# Fitting a minibinder to a helical surface of MgrA

The helical site studied on MgrA, an HTH-type transcriptional regulator from Planctomycetia, mixes hydrophobic side chains with small polar and charged ones. A binder must cover the greasy parts without crowding the surface or leaving polar groups buried and unpaired.

Target sequence: MTFEDSIPMRLRRAYLAIHRVAQAHFASFDVTADQFVLLSLLAEEDGVTQSQLGDRMASDGNTVTAMLKLLEQRDYIRRKRCKIDGRARRVHLTASGRRLSTKLSRSTETLRSSIENAVSPSDRKHFHASLDSIIDVVTPKDNEK

Starting 83-residue minibinder: MTFAELAREYRRTGSGALKAELYRRMIAKLRRIIAEAENYPPWVVEQARRLLEEAEREGLDPVLDVFEGLNNVAAVYEEARRQ

Computed backbone of the complex, before any changes:
């Protein structure tokens, strides 16, 4: 097996191929592919902390902060101070952000379906488990310290 | 003048002439993608067919943003062929 055929290289090629076409698609909506991911996560669960959002996006805090600032300037999200911890902020979709998220989600249905259907239905559960296993190998765990 | 430039002006003015021109260009592009299906991934062609059906039924406005996204994606594959 060559390096080009290795699991890390196949994951890199698959992700970058998807990201490139997603980025081209979302340009007409004036959002990046990563901003779409952020908005979509909030559409599934509103009012999460910035830390929780970063974890779910697999993105660092500086990158998430920069995206939230840009989206807030465009009135797609609002950050509200947590009443219990005044330094923690929770992130909410605005009405405009929710309308955009719905439009973006509908506009990608064919692409999303094509990607999901590239893996046979009977293999999807194992494929997800394999991806999770790869993530676990490289992710620090607190209980293993 | 590019499709994107015309669409920007149409959004600003609401001009019926710009709407008609954008519609003609959009329909022509969608039909060309379908006719040249071997040059695109199947999902691009499927989306072009869906947009064509919706546009012929409901006109430009409900599909314009999605079409512009598809047109940007199509350009990615068209650029690769020129190289």
């Amino acid at each position: 097996m060559t390096f080009e055929d290795s699991i890390p290289m196949r994951l890199r090629r698959a992700y970058l191929a998807i990201h490139r076409v997603a980025q081209a698609h979302f340009a007409s909506f004036d959002v990046t592919a990563d901003q779409f991911v952020l908005l979509s996560l909030l559409a599934e669960e509103d009012g999460v902390t910035q830390s929780q959002l970063g974890d779910r996006m697999a993105s660092d805090g500086n990158t998430v902060t920069a995206m939230l600032k840009l989206l807030e300037q465009r009135d797609y999200i609002r950050r509200k101070r947590c009443k219990i911890d005044g330094r923690a902020r929770r992130v909410h979709l605005t009405a405009s952000g929710r309308r955009l998220s719905t439009k973006l989600s509908r506009s990608t249905e064919t692409l999303r379906s094509s990607i999901e259907n590239a893996v046979s239905p009977s293999d999807r559960k194992h494929f997800h488990a394999s991806l999770d296993s790869i993530i676990d190998v490289v992710t620090p765990k607190d209980n293993e310290k | 003048m590019t499709f994107a430039e015309l669409a920007r002006e149409y959004r600003r003015t609401g001009s019926g002439a710009l709407k008609a021109e954008l519609y003609r260009r959009m329909i022509a592009k969608l039909r060309r993608i379908i006719a040249e299906a071997e040059n695109y991934p199947p999902w691009v062609v499927e989306q072009a067919r869906r947009l064509l059906e919706e546009a012929e039924r409901e006109g430009l406005d409900p599909v314009l943003d999605v079409f512009e996204g598809l047109n940007n994606v199509a350009a990615v594959y068209e650029e690769a062929r020129r190289q």

All structures and effects on binding described here came from computational prediction, not from experiment.

The binder met the target through its helices 3 and 4. Each candidate was built from, and compared with, the best design up to that point, called the working design. Substituted residues always belong to the binder, and the partners they contact belong to the target.

## Candidate 1: p.Gly69Asp/p.Val73Tyr

On helix 4, Gly69 made a backbone hydrogen bond to the target's Ser28, and Val73 rested against Val21, Ala24 and His25. Enlarging both was predicted to destabilize the complex severely. No reliable binding arrangement emerged, perhaps because this face of the helix lay too close to the target for bigger side chains.

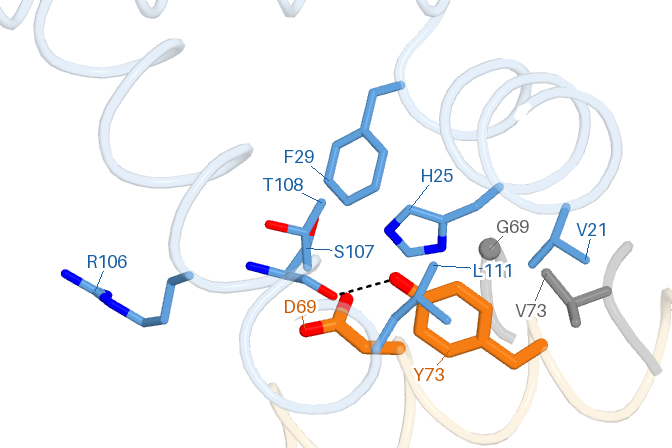
The p.Gly69Asp/p.Val73Tyr sites near target Val21, His25, Phe29 and Ser107, with old side chains gray, new ones orange and target residues blue. These views use one predicted model apiece and draw its polar contacts as dashes; the text goes by what most predictions agree on, which may be fewer bonds.

## Candidate 2: p.Asp65Glu/p.Val66Thr

Asp65, on helix 4, made a backbone hydrogen bond to Ser28, touched Phe29 and formed a salt bridge with Lys103. Its neighbor Val66 met Ser107. The modelled interaction stayed about level, and the working design was retained. Both conservative replacements kept these contacts, although the binder's Val76 and Tyr77 lost theirs.

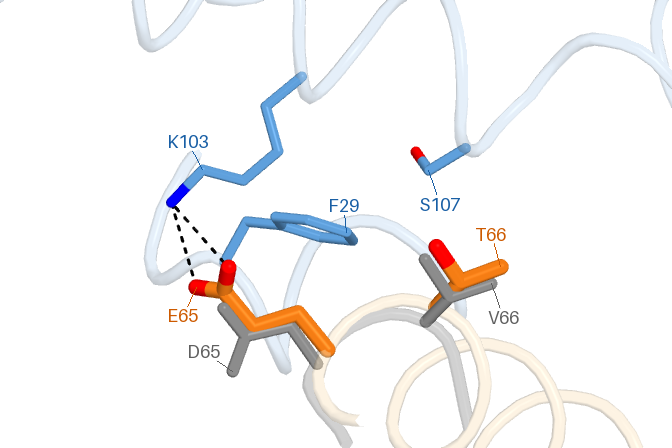
The p.Asp65Glu/p.Val66Thr pair with target Phe29, Lys103 and Ser107.

## Candidate 3: p.Glu68Leu/p.Ala80Glu

Also on helix 4, Glu68 only grazed Ser28, and Ala80 had no lasting partner. Predicted binding was essentially unchanged, so neither substitution was kept. Leu68 remained marginal, while Glu80 reached Arg20 and formed a salt bridge. Ion pairs at an interface's edge often add little, because water competes for both charges.

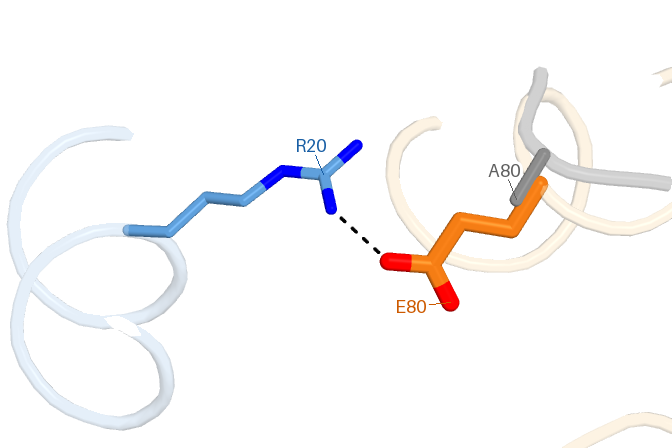
The p.Ala80Glu substitution beside target Arg20.

## Candidate 4: p.Gln47Arg/p.Asp65Met

Gln47, on helix 3, hydrogen-bonded to Thr110, while Asp65 engaged Ser28, Phe29 and Lys103. This pair was computed to be unfavorable, and the binder's placement became uncertain. Arginine's length and charge, or methionine's lack of a polar tip, could have been responsible.

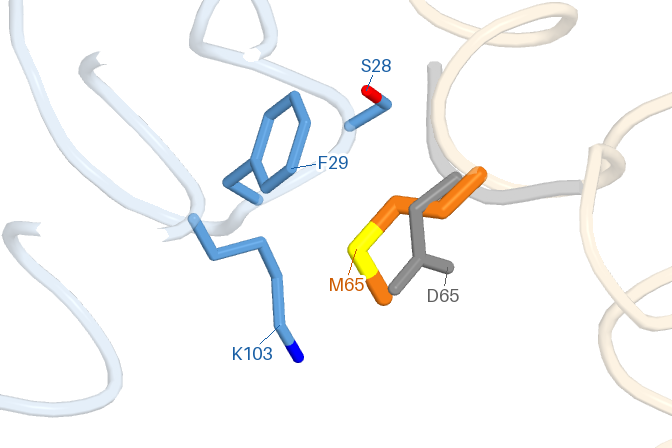
Target Ser28, Phe29 and Lys103 around p.Asp65Met.

## Candidate 5: p.Asp65Glu/p.Ala74Leu

Lengthening Asp65, the partner of Ser28, Phe29 and Lys103, was combined with enlarging Ala74, a helix 4 residue without steady target contact. The modelled interaction got much stronger, and this became the working design.

Glu65 kept the same partners, Leu74 found none on the target, and the binder's Arg50 gained a salt bridge with the target's Glu109. Since Glu65 had brought no gain in candidate 2, leucine may have helped by settling the binder's helices, but it was never tested alone.

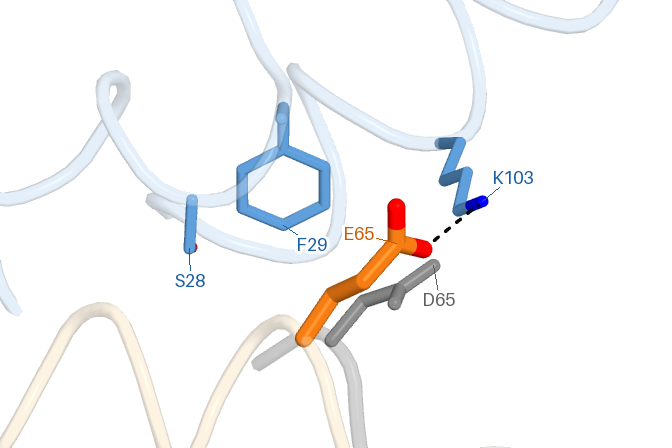
The p.Asp65Glu substitution with target Ser28, Phe29 and Lys103.

## Candidate 6: p.Trp43Lys/p.Asn72Trp

Trp43, on helix 3, covered Val21, Leu111 and Ser114. Asn72, on helix 4, lay against Ala24 and hydrogen-bonded to its backbone. Replacing them was predicted to diminish binding sharply, leaving no dependable model of the complex. Lysine probably suited the hydrophobic patch poorly, and tryptophan may have been too large for asparagine's place.

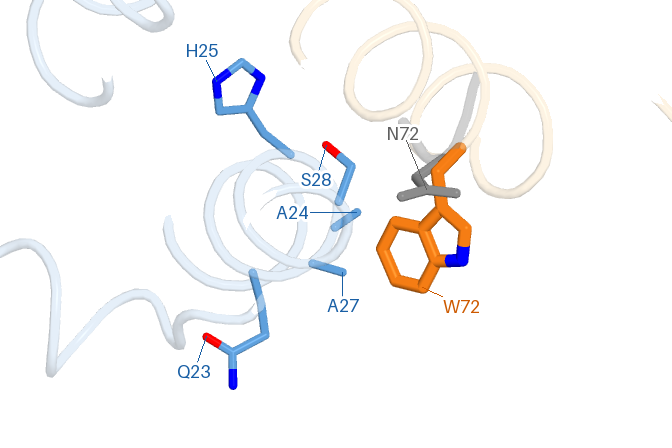
The p.Asn72Trp substitution, laid onto the earlier design's pose, near target Ala24, His25, Ala27 and Ser28.

## Candidate 7: p.Trp43Tyr/p.Glu65Phe

Here tyrosine replaced Trp43 over Val21, Leu111 and Ser114, and phenylalanine replaced Glu65 beside Ser28, Phe29 and Lys103. The result was computed to be highly unfavorable, with no well-defined docking. Tyrosine may have covered the patch less fully, while a rigid, nonpolar ring may have fitted badly at 65.

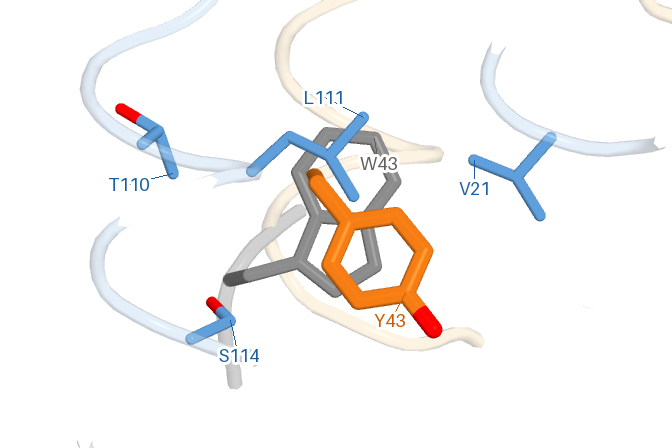
Target Val21, Thr110, Leu111 and Ser114 around p.Trp43Tyr.

## Candidate 8: p.Val66Phe/p.Val73Ala

Val66, next to Ser107, grew, while Val73, against Val21, Ala24 and His25, shrank. The modelled interaction got weaker. Phe66 spread across Phe29, Lys103, Arg106 and Ser107, but Ala73 scarcely reached valine's partners, and the binder's Val76 took over from Tyr77 at the target's Val21. The added contact apparently could not offset looser central packing, or the ring itself was intrusive.

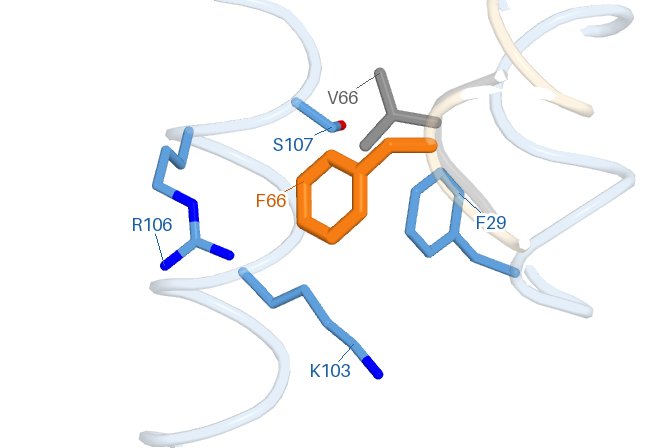
The p.Val66Phe substitution among target Phe29, Lys103, Arg106 and Ser107.

## Candidate 9: p.Gln47Glu/p.Glu68Leu

In the working design, Gln47 hydrogen-bonded to Thr110 and to the backbone of Ser107, and Glu68 skimmed Ser28. These substitutions were predicted to destabilize the complex.

Leu68 stayed peripheral. Glu47 held Thr110 but lost Ser107, plausibly because a carboxylate cannot donate a hydrogen bond as an amide can. The binder also lost Arg50's salt bridge and Val73's contact with Ala24. As Leu68 had been tolerated in candidate 3, Glu47 was the likelier cause.

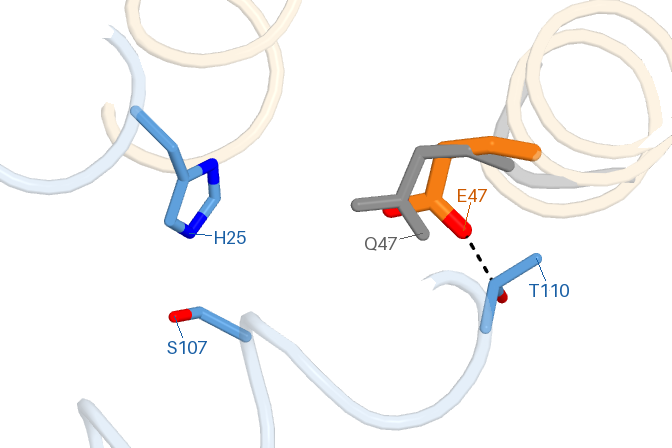
The p.Gln47Glu substitution near target His25, Ser107 and Thr110.

## Candidate 10: p.Lys29Tyr/p.Val66Thr

The binder's Lys29, on helix 2, made no steady target contact, and Val66 touched Ser107. Together the substitutions were predicted to boost binding, and both joined Glu65 and Leu74 in the working design.

Tyr29 stayed off the interface, Thr66 still met Ser107, and the binder's Arg50 now also leaned against Glu109. Threonine offers valine's shape with a hydroxyl, which may suit a serine neighbor, but it had brought no gain in candidate 2. The contacts did not reveal which substitution helped.

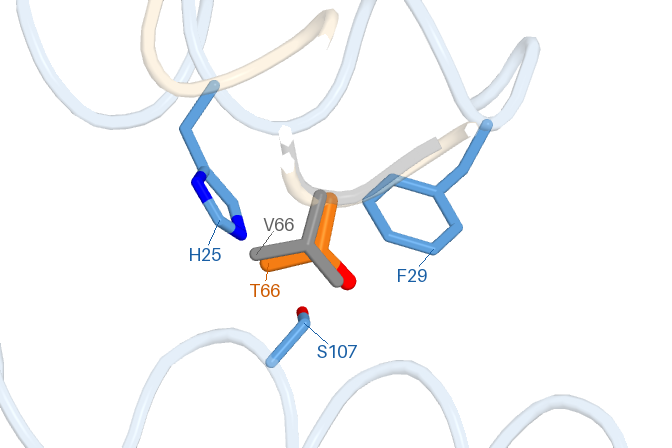
Target His25, Phe29 and Ser107 around p.Val66Thr.

## Candidate 11: p.Glu65Met/p.Thr66His

Glu65 engaged Ser28, Phe29 and Lys103, and Thr66 sat against Ser107. With methionine and histidine there, the modelled interaction got far weaker. Met65 lost the salt bridge, while His66 added contact with Phe29. On binder helix 3, Gln47 lost its bond to Ser107 and Arg50 its packing against Glu109, suggesting that the pair had shifted the binder's seating.

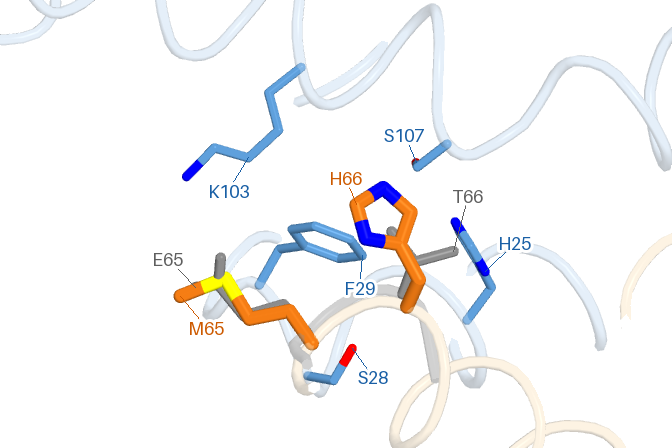
The p.Glu65Met/p.Thr66His pair with target His25, Ser28, Phe29, Lys103 and Ser107.

## Candidate 12: p.Gln47Tyr/p.Asn72Gln

Both original amides bonded to target backbone: Gln47 at Ser107, in addition to its Thr110 contacts, and Asn72 at Ala24. A large loss of binding was predicted, and the binder could not be placed reliably. Such bonds depend on exact reach, which a ring or an extra methylene could have spoiled.

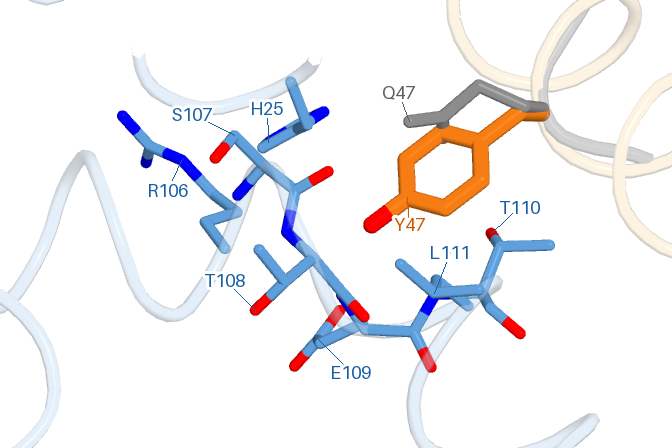
The p.Gln47Tyr substitution, laid onto the earlier design's pose, near target His25, Arg106, Ser107 and Thr110.

## Candidate 13: p.Glu46Asp/p.Glu65Lys

Glu46, which touched Thr110 from helix 3, was shortened, and Glu65, paired with Lys103, had its charge reversed. The combination was computed to be roughly neutral and was not adopted. Asp46 still touched Thr110, and Lys65 kept Ser28 and Phe29 without the salt bridge. That bridge therefore looked dispensable, and its loss alone seemed unlikely to explain candidate 11.

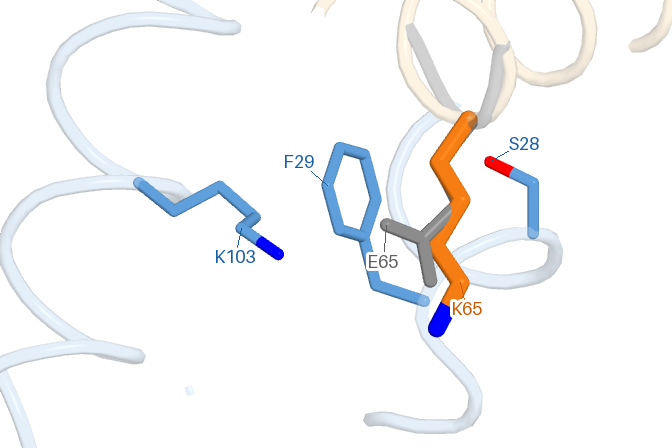
The p.Glu65Lys substitution beside target Ser28, Phe29 and Lys103.

## Candidate 14: p.Gln47Glu/p.Val73Ile

Gln47, bonded to Ser107 and Thr110, became an acid, and Val73, against Val21, Ala24 and His25, gained one carbon. This was predicted to destabilize the complex greatly. Glu47 again lost Ser107, Ile73 lost Ala24, and the binder's Arg50 and Tyr77 lost packing contacts. The drop exceeded that in candidate 9, hinting that even isoleucine was too big, although the working designs differed.

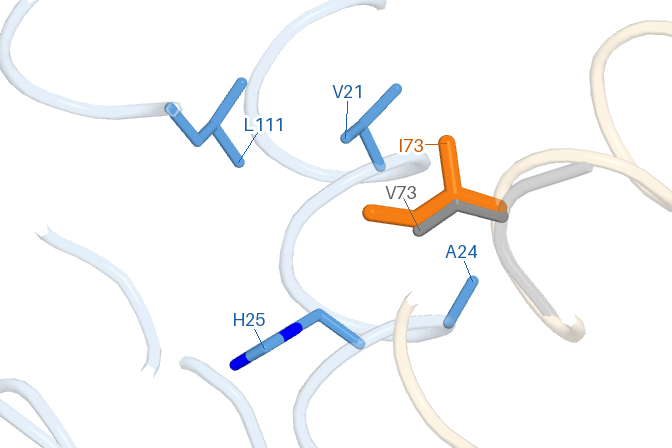
Target Val21, Ala24, His25 and Leu111 around p.Val73Ile.

## Candidate 15: p.Gly69Leu/p.Val73Phe

Larger hydrophobic residues replaced Gly69, beside Ser28, and Val73, beside Val21, Ala24 and His25. The computed effect was strongly unfavorable, and no trustworthy complex formed in the model. Polar replacements had fared similarly in candidate 1, so size was the more likely obstacle.

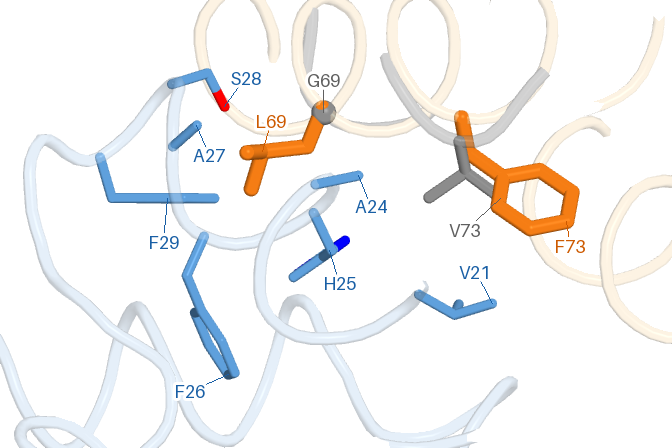
The p.Gly69Leu/p.Val73Phe pair, laid onto the earlier design's pose, near target Val21, Ala24, His25, Ser28 and Phe29.

## Candidate 16: p.Glu65Gln/p.Val76Tyr

Glu65 contacted Ser28, Phe29 and Lys103, while Val76, further along helix 4, touched Arg20. The modelled interaction hardly moved, and the working design stood. Gln65 traded the salt bridge for a hydrogen bond to Lys103 and added one to Ser28's backbone. Tyr76 extended to Val21 and Ala24. Both sites seemed accommodating, but the extra contacts brought no net gain.

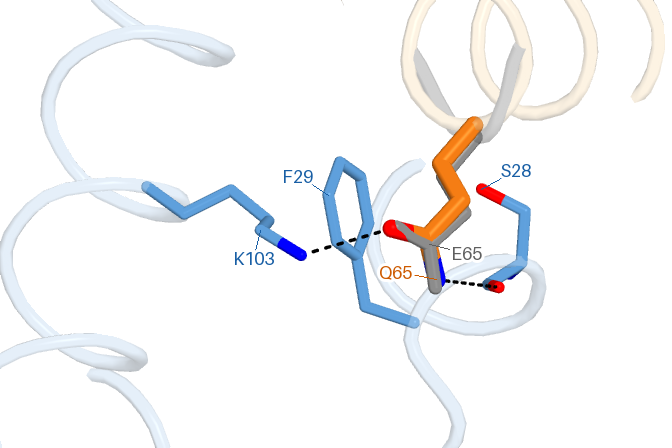
The p.Glu65Gln substitution with target Ser28, Phe29 and Lys103.

## Candidate 17: p.Glu68Met/p.Asn72Asp

Glu68 brushed Ser28, and Asn72 hydrogen-bonded to the backbone of Ala24. These substitutions were predicted to diminish binding heavily. Met68 remained marginal, Asp72 touched Ala24 without the hydrogen bond, and the binder's Arg50 lost its packing against Glu109. Aspartate has asparagine's size but cannot donate to a backbone carbonyl, making it the more probable cause.

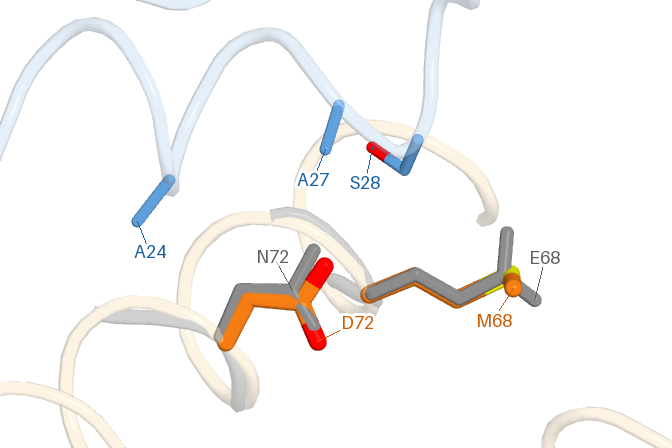
The p.Glu68Met/p.Asn72Asp pair near target Ala24, Ala27 and Ser28.

## Candidate 18: p.Glu65Tyr/p.Asn72Ile

Tyrosine replaced Glu65 at Ser28, Phe29 and Lys103, and isoleucine replaced Asn72 at Ala24. The modelled interaction got much weaker, and the binding position was unresolved. Isoleucine could not supply the amide's hydrogen bond, and a ring at 65 may again have been awkward.

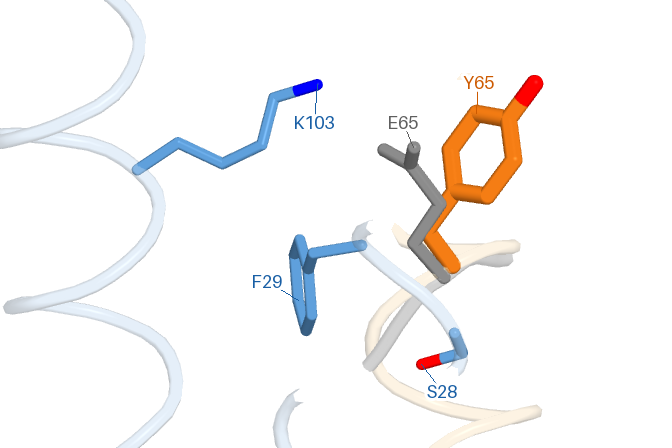
The p.Glu65Tyr substitution, laid onto the earlier design's pose, beside target Ser28, Phe29 and Lys103.

## The resulting design

Candidate 10 was the best overall, carrying p.Lys29Tyr/p.Asp65Glu/p.Val66Thr/p.Ala74Leu. Its interface was modelled with confidence, and it was predicted to bind far better than the starting design.

Final sequence: MTFAELAREYRRTGSGALKAELYRRMIAYLRRIIAEAENYPPWVVEQARRLLEEAEREGLDPVLETFEGLNNVLAVYEEARRQ

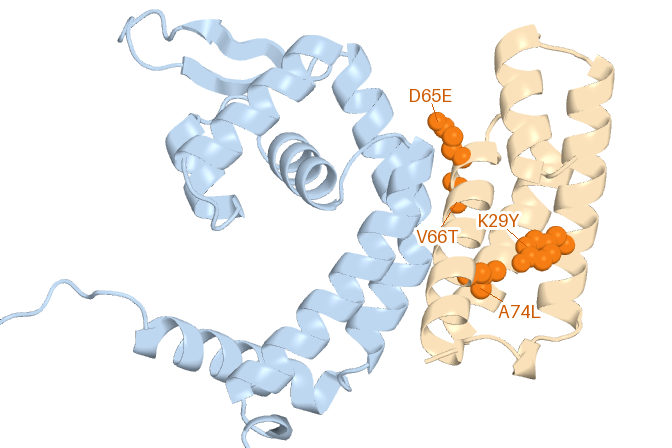
The whole final complex, with the target pale blue, the binder pale orange and side chains that differ from the start as orange spheres.

## What this target wants from a binder

Because substitutions came in pairs, preferences at single positions remain inferences. On binder helix 4, the predictions favor a close fit: glycine at 69 beside the target's Ser28, valine at 73 against Val21, Ala24 and His25, and asparagine at 72 bonding to Ala24's backbone. The binder's Val76 and Tyr77 extend this surface to the target's Arg20 and Val21. Position 65 accepts flexible polar side chains of either charge or none, while 66 suits compact threonine or valine beside Ser107.

On helix 3, they favor tryptophan at 43 over the target's Leu111 and Ser114, glutamine at 47 bonding to Ser107 and Thr110, and arginine at 50 paired with Glu109.

They disfavor bulk at 69, any resizing at 73, replacement of Trp43 or the amides at 47 and 72, rings at 65 or 66, and methionine at 65. Added contacts alone did not improve predicted binding. Both gains paired a conservative interface substitution with one away from the target, so the binder's own framework also deserves attention.